Changing a two-helix minibinder against bacteriohemerythrin, one round at a time

The target is a bacteriohemerythrin from Planctomycetota.

Target sequence: MKKGATMALFHWNDSYSVGIDAMDRQHQCLIELISRLYDAMRQGQGDAEVGKTVRGLARYAQRHFAAEEALMRQIGFPQLTSHQAEHKALTDKVGRMTADLDAGKKVAAVHLATFLKDWLVQHIQQEDRRYGAFICNGEPVHK
Starting binder, 63 residues: SEELEKEYDEAVEKEHEEAKKTLEEMKKRGASPKELQAARVKAFQNLQKIIIEHDRKMKEEMQ

Predicted structure:
Amino acid sequence: MKKGATMALFHWNDSYSVGIDAMDRQHQCLIELISRLYDAMRQGQGDAEVGKTVRGLARYAQRHFAAEEALMRQIGFPQLTSHQAEHKALTDKVGRMTADLDAGKKVAAVHLATFLKDWLVQHIQQEDRRYGAFICNGEPVHK
Amino acid sequence: SEELEKEYDEAVEKEHEEAKKTLEEMKKRGASPKELQAARVKAFQNLQKIIIEHDRKMKEEMQ
Repeated sequence: MKKGATMALFHWNDSYSVGIDAMDRQHQCLIELISRLYDAMRQGQGDAEVGKTVRGLARYAQRHFAAEEALMRQIGFPQLTSHQAEHKALTDKVGRMTADLDAGKKVAAVHLATFLKDWLVQHIQQEDRRYGAFICNGEPVHK
Repeated sequence: SEELEKEYDEAVEKEHEEAKKTLEEMKKRGASPKELQAARVKAFQNLQKIIIEHDRKMKEEMQ
């Protein structure tokens, strides 16, 4: 009862838009990659194919973080340094799990995919509050 | 590829430096906060174009 319904629920939704075209495009790509990881595992694909999917997701996530940081730098976002530290911590965690896959260790790829999904949803919601309004109104959003 | 990443990094840094120069010059001449914000928005949109084009080139390279 649980298998198919859980995997079908993570797709792009227009409510995820943060009003920044470059970020919306990259968030859509991340959602698709996470969905492909879930599908690969559900279909019983071998460790080598699952590993390729995880590495592709990790590489794209790093590229997304770099792009986000570049945009934050451009607007003088005051918490850029702490945000970069958060990205590094996530990158390091994904890197360790990828290294375990390369070493033939059992990796809970479902755990990684679930962790990345939850992180991405929270990340999108926080970005909408932080600088989505900046572009729409041309004014910083502060309280 | 390594060459595409280098081109992207250079384009991003060039846009950052040009935006920084523009904002500094505007501040020296006493530009209003509204004028400064408009310049930041323009630089932000320019950077978005660079990011989107890089993603497109990376997808083409994988084909």

Structures and outcomes alike are computed, not measured: the effect of each sequence change was inferred from how a structure prediction model judged the interface, and whether any of these designs really binds is unknown.

1. The first round made four substitutions in the binder's helix 2: asparagine in place of Gln37, phenylalanine in place of Arg40, leucine in place of Phe44 and threonine in place of Leu47. Gln37 lay against the target's Gly138, while Arg40 had no steady partner. Phe44 sat among the target's Ile20, Leu71, Ile75, Tyr131 and Ile135, and Leu47 met its Ala70, Leu71 and Gln74. Together the changes are predicted to be strongly deleterious, so the starting design remained the incumbent. The model could not settle on a placement for this variant, which leaves no new contacts to read and no way to single out one substitution.

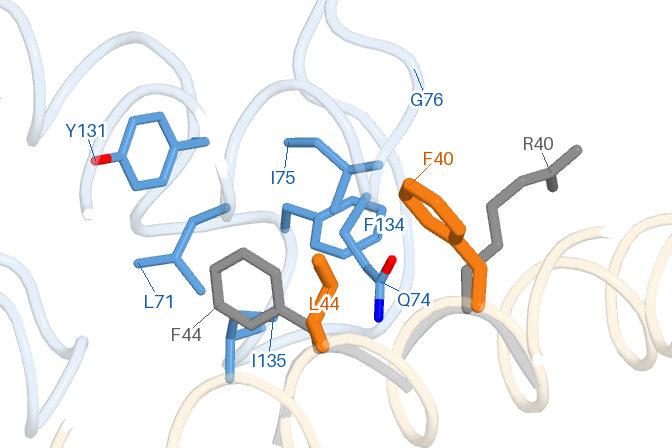
Leucine in place of Phe44 and phenylalanine in place of Arg40, laid onto the earlier design's pose, with old side chains gray, new ones orange and target residues, including Leu71, Ile75 and Ile135, blue. Each close-up shows one of several predicted models, with close polar atoms joined by dashes; some don't hold up in repeat predictions, and the text doesn't count them.

2. Round two combined valine in place of Glu5 in helix 1 with three helix 2 substitutions: leucine in place of Ala43, arginine in place of Leu47 and tyrosine in place of Asp55. Glu5 only grazed the target's Arg63. Ala43 touched the target's Gln74 and hydrogen-bonded to it through its own backbone, Leu47 lay on Ala70, Leu71 and Gln74, and Asp55 hydrogen-bonded to Tyr60. This set, too, is predicted to be strongly deleterious, and the incumbent stayed. Again no dependable placement emerged. One plausible strain is a charged arginine where leucine had met the greasy Ala70 and Leu71, but the round does not isolate it.

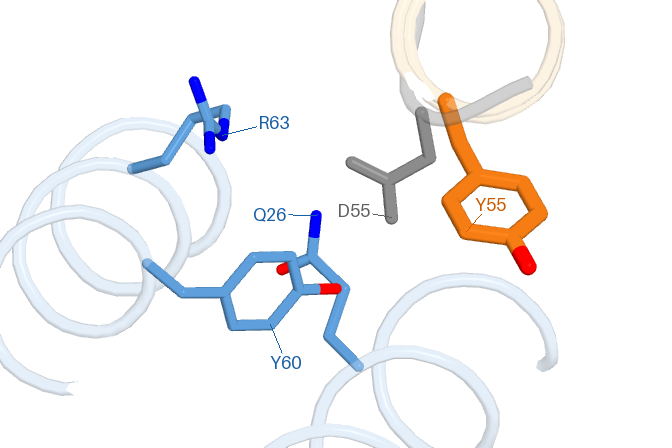
Tyrosine in place of Asp55, laid onto the earlier design's pose, near the target's Gln26, Tyr60 and Arg63.

3. Next came aspartate in place of Glu5, tryptophan in place of Tyr8 and glutamine in place of Glu17, all in helix 1, plus threonine in place of Gln37 in helix 2. Glu5, Tyr8 and Glu17 had made only passing contact with the target's Arg63, Ala67 and Arg73 respectively, and Gln37 rested on Gly138. The combination is predicted to be beneficial, and all four substitutions were carried forward in a new incumbent. Asp5 now formed salt bridges with the target's Arg59 and Arg63, and Trp8 covered Arg63, Ala66 and Ala67. Gln17 still only grazed Arg73, and Thr37 lost its contact. In helix 2, Asp55, Met58 and Lys59 gained contacts with Gln26, Tyr60 and Cys29, while Phe44 lost Tyr131. Tryptophan's larger aromatic surface may have helped, though the credit is shared among the four.

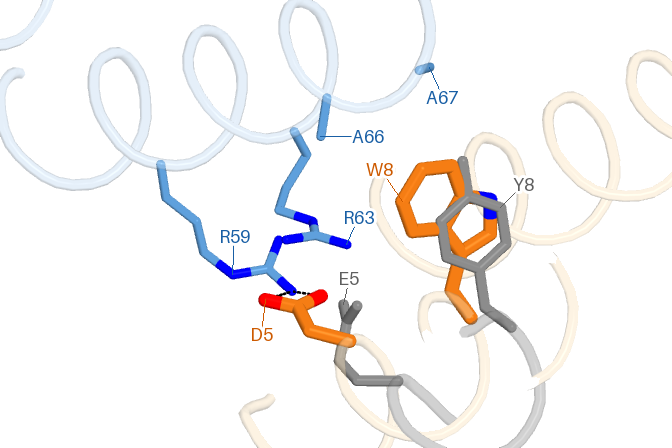
Tryptophan in place of Tyr8 and aspartate in place of Glu5, beside the target's Arg59, Arg63, Ala66 and Ala67.

4. A single substitution followed: glutamine in place of His16, in helix 1. His16 packed against the target's Arg73 and hydrogen-bonded to it. The swap is predicted to be deleterious, and histidine was kept. Gln16 did find polar partners, its side chain bonding to the backbone of the target's Ala70 and also to Gln74. However, the contacts with Arg73 were gone, and so was the salt bridge between the binder's Glu13 and that same arginine. Losing this charged pairing probably outweighed the new hydrogen bonds.

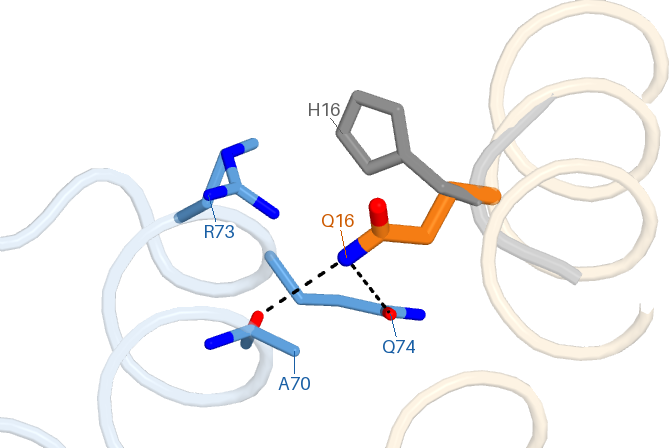
Glutamine in place of His16, near the target's Ala70, Arg73 and Gln74.

5. This round put alanine in place of Val12 in helix 1, and in helix 2 leucine in place of Met58, leucine in place of Lys59 and glycine in place of Met62. Val12 brushed the target's Ala70. Met58 lay on Tyr60 and Arg63, Lys59 on Cys29 and Tyr60, and Met62 on Leu33 and Tyr60. A strongly deleterious effect is predicted, and none of the four was kept. The binder shifted to a different pose in which Ala12 and Leu58 held nothing steadily, Leu59 only skimmed Arg59 and Tyr60, and Gly62 skimmed Lys52. Shorter side chains probably left less surface to hold the end of helix 2, but the effects cannot be separated.

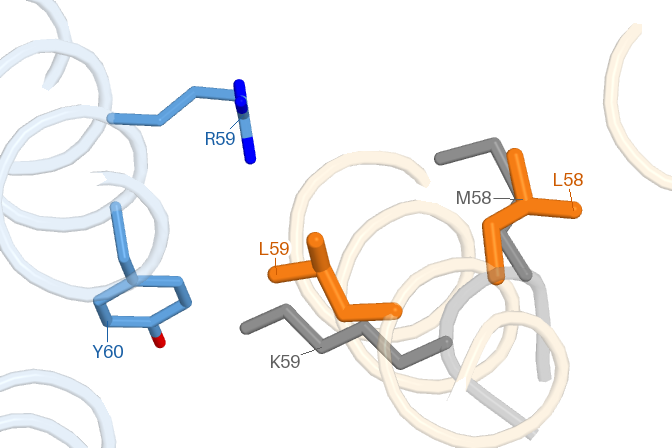
Leucine in place of Lys59 and leucine in place of Met58, with the old binder laid onto the new pose, near the target's Arg59 and Tyr60.

6. Here glutamate replaced Asp5 in helix 1, while in helix 2 valine took the place of Ala43, leucine that of Phe44 and glycine that of Leu47. Asp5 held the target's Arg59 and Arg63, and Ala43's backbone was bonded to Gln74. Phe44 packed among Ile20, Leu71, Ile75 and Ile135, and Leu47 on Ala70, Leu71 and Gln74. The net effect is predicted to be neutral, so the incumbent was not replaced. Glu5 lost its steady contact and Gly47 kept only traces, yet Val43 touched Gln74 and Ile75, and Leu44 held on to Ile20 and Leu71. Trp8 lost Ala66, and Asp55 lost Gln26 and its bond to Tyr60. In return, Val12 packed on Ala70 and bonded to Gln74 through its backbone, and Glu15 also reached Gln74. These gains may have offset the losses.

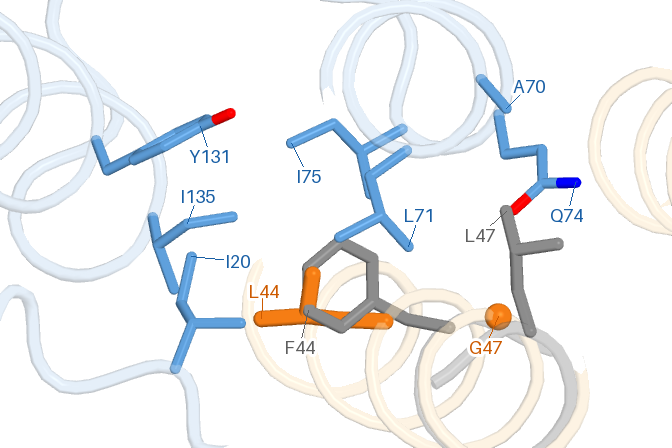
Leucine in place of Phe44 and glycine in place of Leu47, among the target's Ile20, Leu71, Gln74 and Ile75.

7. Glutamine in place of His16 returned, now with three helix 2 substitutions: tyrosine in place of Leu47, leucine in place of Ile52 and alanine in place of Glu61. His16 held the target's Arg73, Leu47 covered Ala70, Leu71 and Gln74, Ile52 lay on Ala22 and Arg25, and Glu61 formed a salt bridge with Arg59. The set is predicted to be strongly deleterious and was dropped. With no reliable placement, there are no new contacts to examine. Glutamine at 16 was already unfavorable by itself and may have contributed; the rest of the fall cannot be assigned.

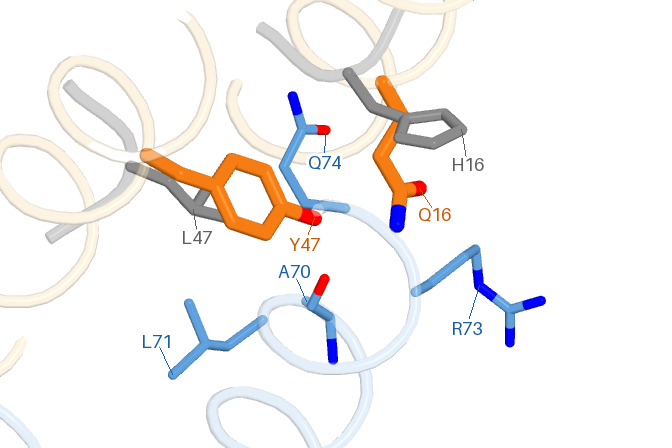
Tyrosine in place of Leu47 and glutamine in place of His16, near the target's Ala70, Leu71, Arg73 and Gln74.

8. The next set was glutamate in place of Asp5 and tyrosine in place of Trp8 in helix 1, with glutamine in place of Thr37 and phenylalanine in place of Ile51 in helix 2. Asp5 paired with the target's Arg59 and Arg63, Trp8 covered Arg63, Ala66 and Ala67, Thr37 touched nothing steadily, and Ile51 sat against Ala22, Ala67 and Leu71. Predicted to be strongly deleterious, the group left the incumbent in place. The model again gave no trustworthy position for the binder. Phenylalanine is bulkier than isoleucine and may be too large for the spot Ile51 fills, although this round alone cannot show it.

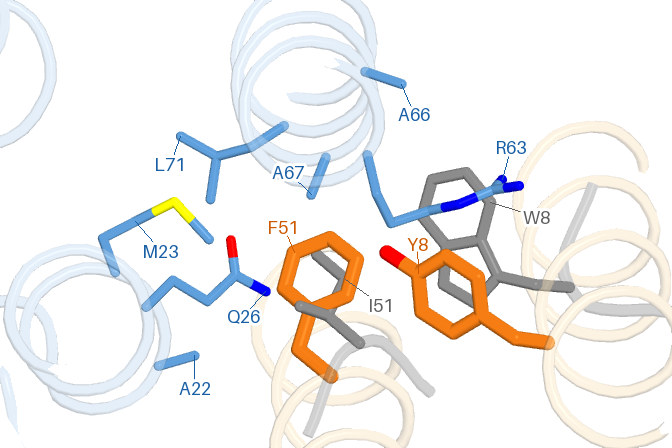
Phenylalanine in place of Ile51 and tyrosine in place of Trp8, near the target's Ala22, Arg63, Ala67 and Leu71.

9. One substitution was made in helix 1: glutamate in place of Asp9, which formed a salt bridge with the target's Arg63. The change is predicted to be beneficial, and Glu9 entered the new incumbent. The listed contact was the same as before, a salt bridge with Arg63, so the contacts do not explain the gain. Glutamate keeps the negative charge on a longer side chain, which may make the arginine easier to reach.

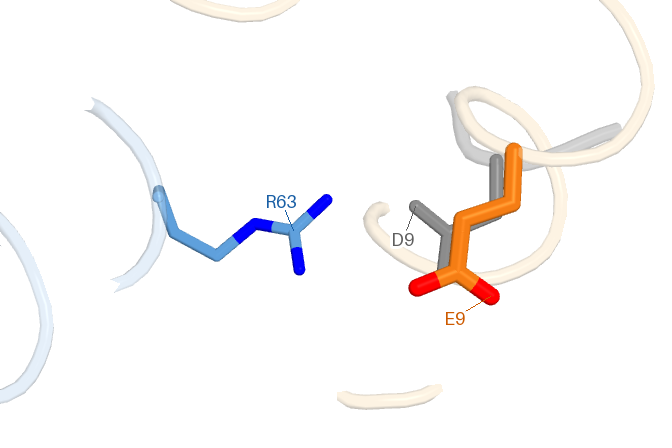
Glutamate in place of Asp9, facing the target's Arg63.

10. This round joined glutamate in place of Asp5 in helix 1 to asparagine in place of Val41, valine in place of Ile52 and asparagine in place of Lys59 in helix 2. Asp5 now paired with the target's Arg63 alone, Val41 had no steady contact, Ile52 packed on Ala22 and Arg25, and Lys59 on Cys29 and Tyr60. The prediction is strongly deleterious, and the incumbent stood. Glu5 and Asn41 held nothing steadily, Val52 merely brushed Ala22, and Asn59 brushed Arg63. Ile51 gained Met23, but Glu9 lost its salt bridge with Arg63, and Gln48's side chain lost its bonds to the backbone of Asp21 and Ala22. The shorter side chains at 52 and 59 probably reached less of the target, though no one change can be blamed.

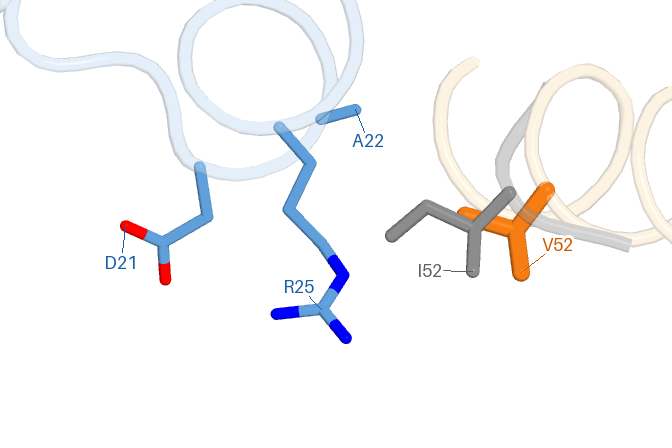
Valine in place of Ile52, near the target's Asp21, Ala22 and Arg25.

11. Four substitutions returned positions to their starting residues: glutamate in place of Asp5, tyrosine in place of Trp8 and aspartate in place of Glu9 in helix 1, and glutamine in place of Thr37 in helix 2. Asp5 and Glu9 both paired with the target's Arg63, Trp8 spanned Arg63, Ala66, Ala67 and Ala70, and Thr37 was idle. Reverting them is predicted to be deleterious, so the incumbent kept its residues. Glu5, Tyr8 and Gln37 made only glancing contact, with Arg63, Ala67 and Gly138, and Asp9 made none that lasted. Lys59 and Met62 also lost their partners. Tyrosine's smaller surface may be part of the reason. This variant differs from that of round 8 only in keeping Ile51, and it held a readable pose, which points to Phe51 as a serious problem there.

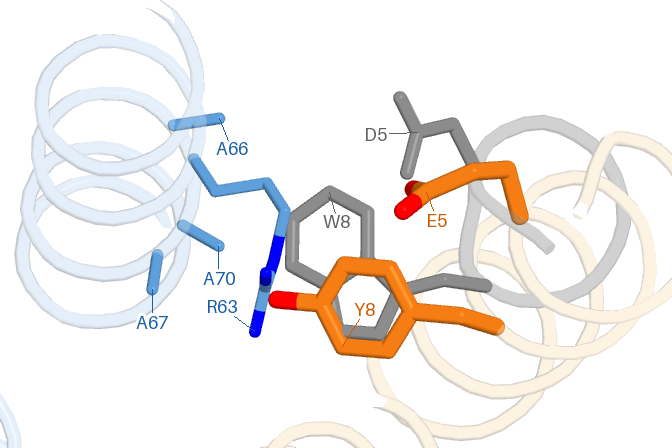
Tyrosine in place of Trp8 and glutamate in place of Asp5, near the target's Arg63, Ala66, Ala67 and Ala70.

12. In helix 1, phenylalanine replaced Trp8, lysine replaced Glu13 and methionine replaced His16; in helix 2, glutamate replaced Arg40. Trp8 covered the target's Arg63 and three alanines, 66, 67 and 70. Glu13 and His16 both engaged Arg73, and Arg40 had no steady contact. Together these are predicted to be strongly deleterious, and all were discarded. The binder moved to another pose, with Phe8 on Cys29, Leu33 and Tyr60, Met16 on Glu32 and Arg36, Glu40 grazing Arg36 and Gln43, and Lys13 unpartnered. A positive lysine would be expected to repel Arg73, which may have helped dislodge the original pose.

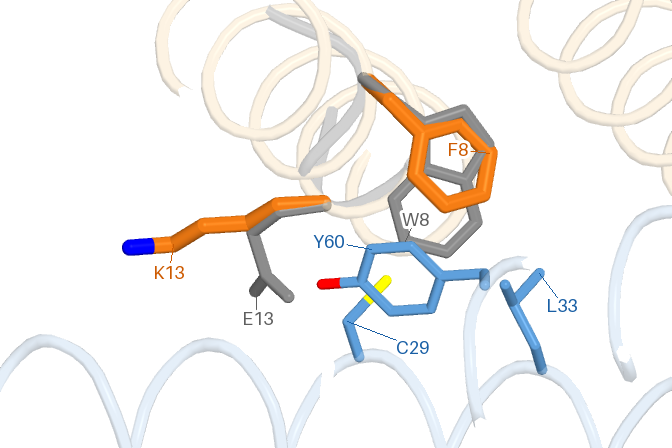
Phenylalanine in place of Trp8 and lysine in place of Glu13, with the old binder laid onto the new pose, near the target's Cys29, Leu33 and Tyr60.

13. Position 16 came up again, alone, with phenylalanine in place of His16, which packed on and hydrogen-bonded to the target's Arg73. This is predicted to be neutral, and the incumbent kept its histidine. Phe16 packed on Arg73 and Gln74, while Trp8 lost Ala70. The broad aromatic ring probably made up in packing for what it lost in hydrogen bonding.

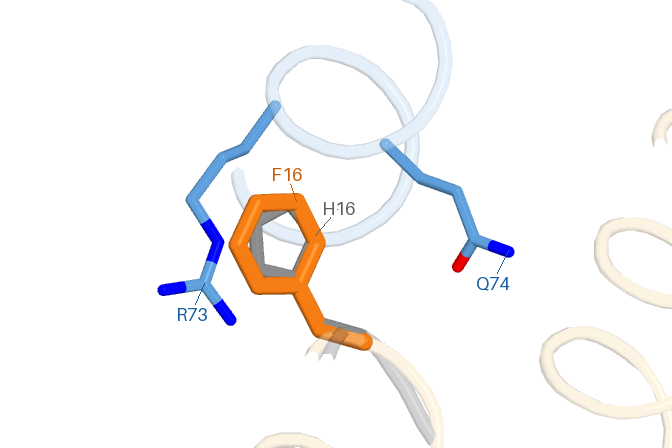
Phenylalanine in place of His16, against the target's Arg73 and Gln74.

14. Isoleucine in place of Arg40, in helix 2, was the sole change, at a position with no steady contact to the target. It is predicted to be deleterious, and arginine stayed. Ile40 did pack on the target's Ile75, and Ala43 packed on Gln74, while Lys59 lost Tyr60. The contacts do not clearly explain the result; removing arginine's positive charge may matter.

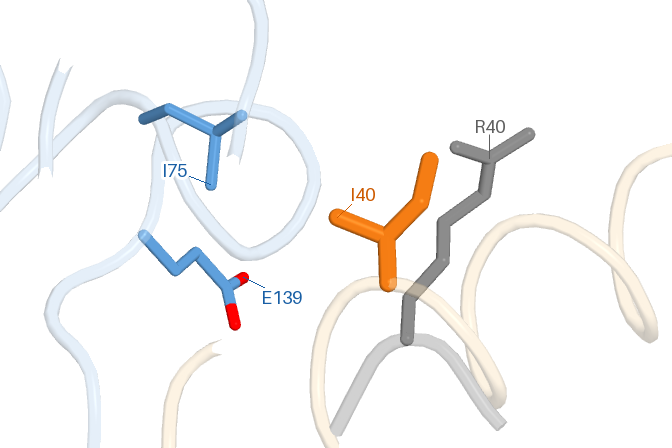
Isoleucine in place of Arg40, near the target's Ile75 and Glu139.

15. In helix 1, serine was placed at position 12 in place of Val12, which only brushed the target's Ala70. The substitution is predicted to be deleterious and was not adopted. Ser12 brushed Arg73 instead. The binder's Ser1 gained a backbone hydrogen bond to Arg63, but Asp5 and Trp8 no longer packed on that arginine and Glu9 lost its salt bridge with it. Serine is smaller and more polar than valine, so it probably suits the neighborhood of Ala70 less well.

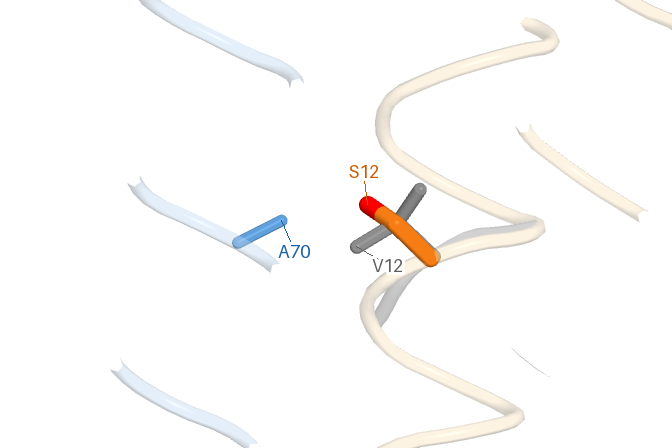
Serine in place of Val12, near the target's Ala70.

16. Serine was next placed in helix 2, in place of Ile52, which packed on the target's Ala22 and Arg25. The effect is predicted to be neutral, and the incumbent carried on unchanged. Ser52 hydrogen-bonded to Arg25. Gln48's side chain lost its bonds to the backbone of Asp21 and Ala22, and Ile51 lost Ala22. The new polar contact may have compensated for the lost ones.

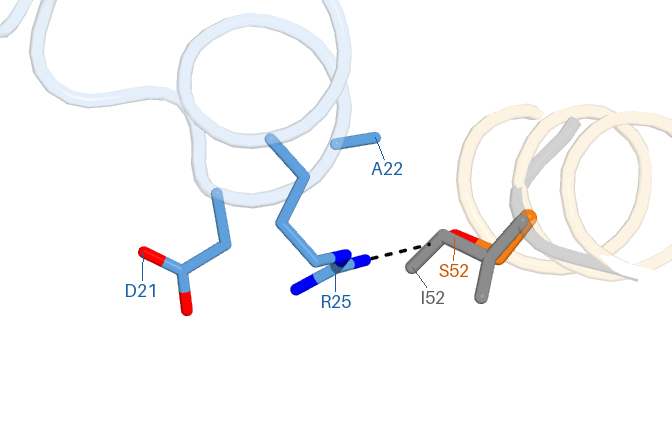
Serine in place of Ile52, near the target's Asp21, Ala22 and Arg25.

17. Phenylalanine in place of Ala43, in helix 2, was tested alone. Ala43 offered the target's Gln74 a hydrogen bond from its backbone. The larger residue is predicted to be strongly deleterious, so alanine remained. Phe43 only skimmed Gln74, the backbone bond was gone, and across the interface Trp8 lost Arg63 and Ala70 while Glu9 lost its salt bridge with Arg63. The likely reason is size: a large ring where a small residue had fitted.

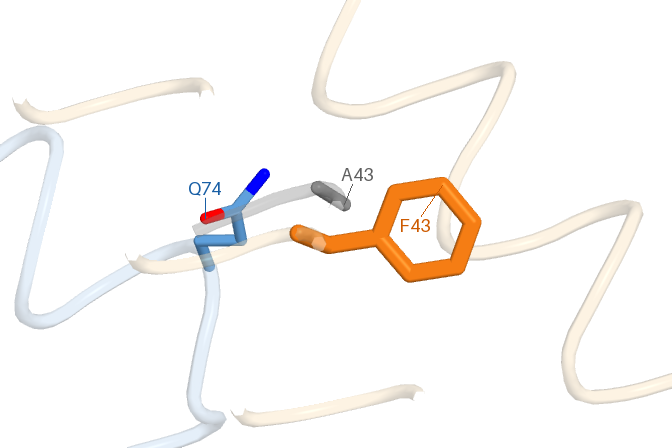
Phenylalanine in place of Ala43, beside the target's Gln74.

18. Four helix 2 substitutions came together: tryptophan in place of Phe44, leucine in place of Gln48, leucine in place of Ile51 and glutamine in place of Met58. Phe44 packed on the target's Ile20, Leu71, Ile75 and Ile135. Gln48 touched Ile20 and Ala22 and bonded through its side chain to the backbone of Asp21 and Ala22. Ile51 met Ala22, Ala67 and Leu71, and Met58 met Tyr60 and Arg63. The outcome is predicted to be strongly deleterious, and the incumbent held. No settled pose was found. Tryptophan may be too bulky for Phe44's site, but the four effects cannot be told apart.

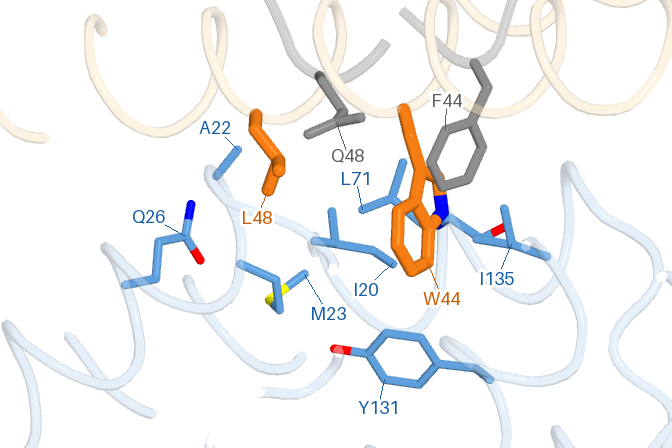
Tryptophan in place of Phe44 and leucine in place of Gln48, near the target's Ile20, Ala22, Leu71 and Ile135.

The best design overall was the incumbent from round 9, which carries Asp5, Trp8, Glu9, Gln17 and Thr37 and is predicted to be better than the start.

Final binder: SEELDKEWEEAVEKEHQEAKKTLEEMKKRGASPKELTAARVKAFQNLQKIIIEHDRKMKEEMQ

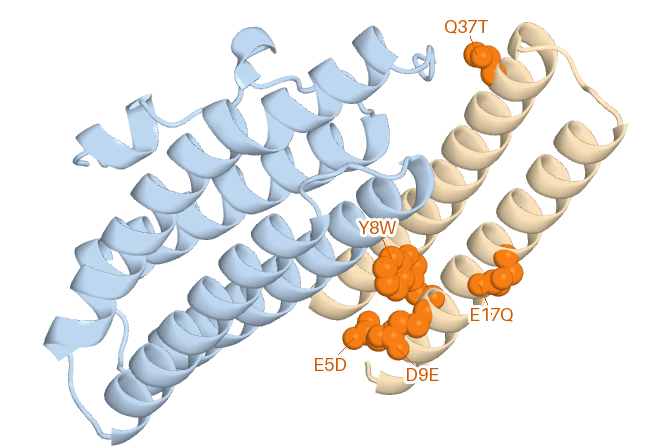
The whole final complex, with the target pale blue, the binder pale orange and the side chains that differ from the start shown as orange spheres.

What this target wants from a binder, as far as the predictions show, is a charged and aromatic helix 1 beside a mostly greasy helix 2. In helix 1, they favor negative side chains facing the target's arginines: glutamate at 9, supported by a substitution made alone, and aspartate at 5, where the evidence comes only from groups. Glu13 pairs with Arg73, and the one reversal of its charge fell within a losing set. Tryptophan at 8 is favored over tyrosine or phenylalanine, again only in combinations. At 16, histidine and phenylalanine look interchangeable while glutamine is disfavored, and valine at 12 is preferred to serine.

In helix 2, position 43 should stay small: phenylalanine was strongly disfavored alone, though valine was tolerated within a neutral set. Ile51 fits against Ala22, Ala67 and Leu71, and phenylalanine there is best avoided. Phe44 and Leu47 supply greasy contact around Leu71, yet leucine and glycine there were tolerated together once, so neither is proven essential. Position 52 accepts isoleucine or serine. Arg40 is worth keeping even without a steady contact. Asp55, Met58, Lys59 and Met62 extend the interface toward Tyr60, Cys29 and Leu33; changes there were tested only in losing groups, so caution is wiser than a firm rule.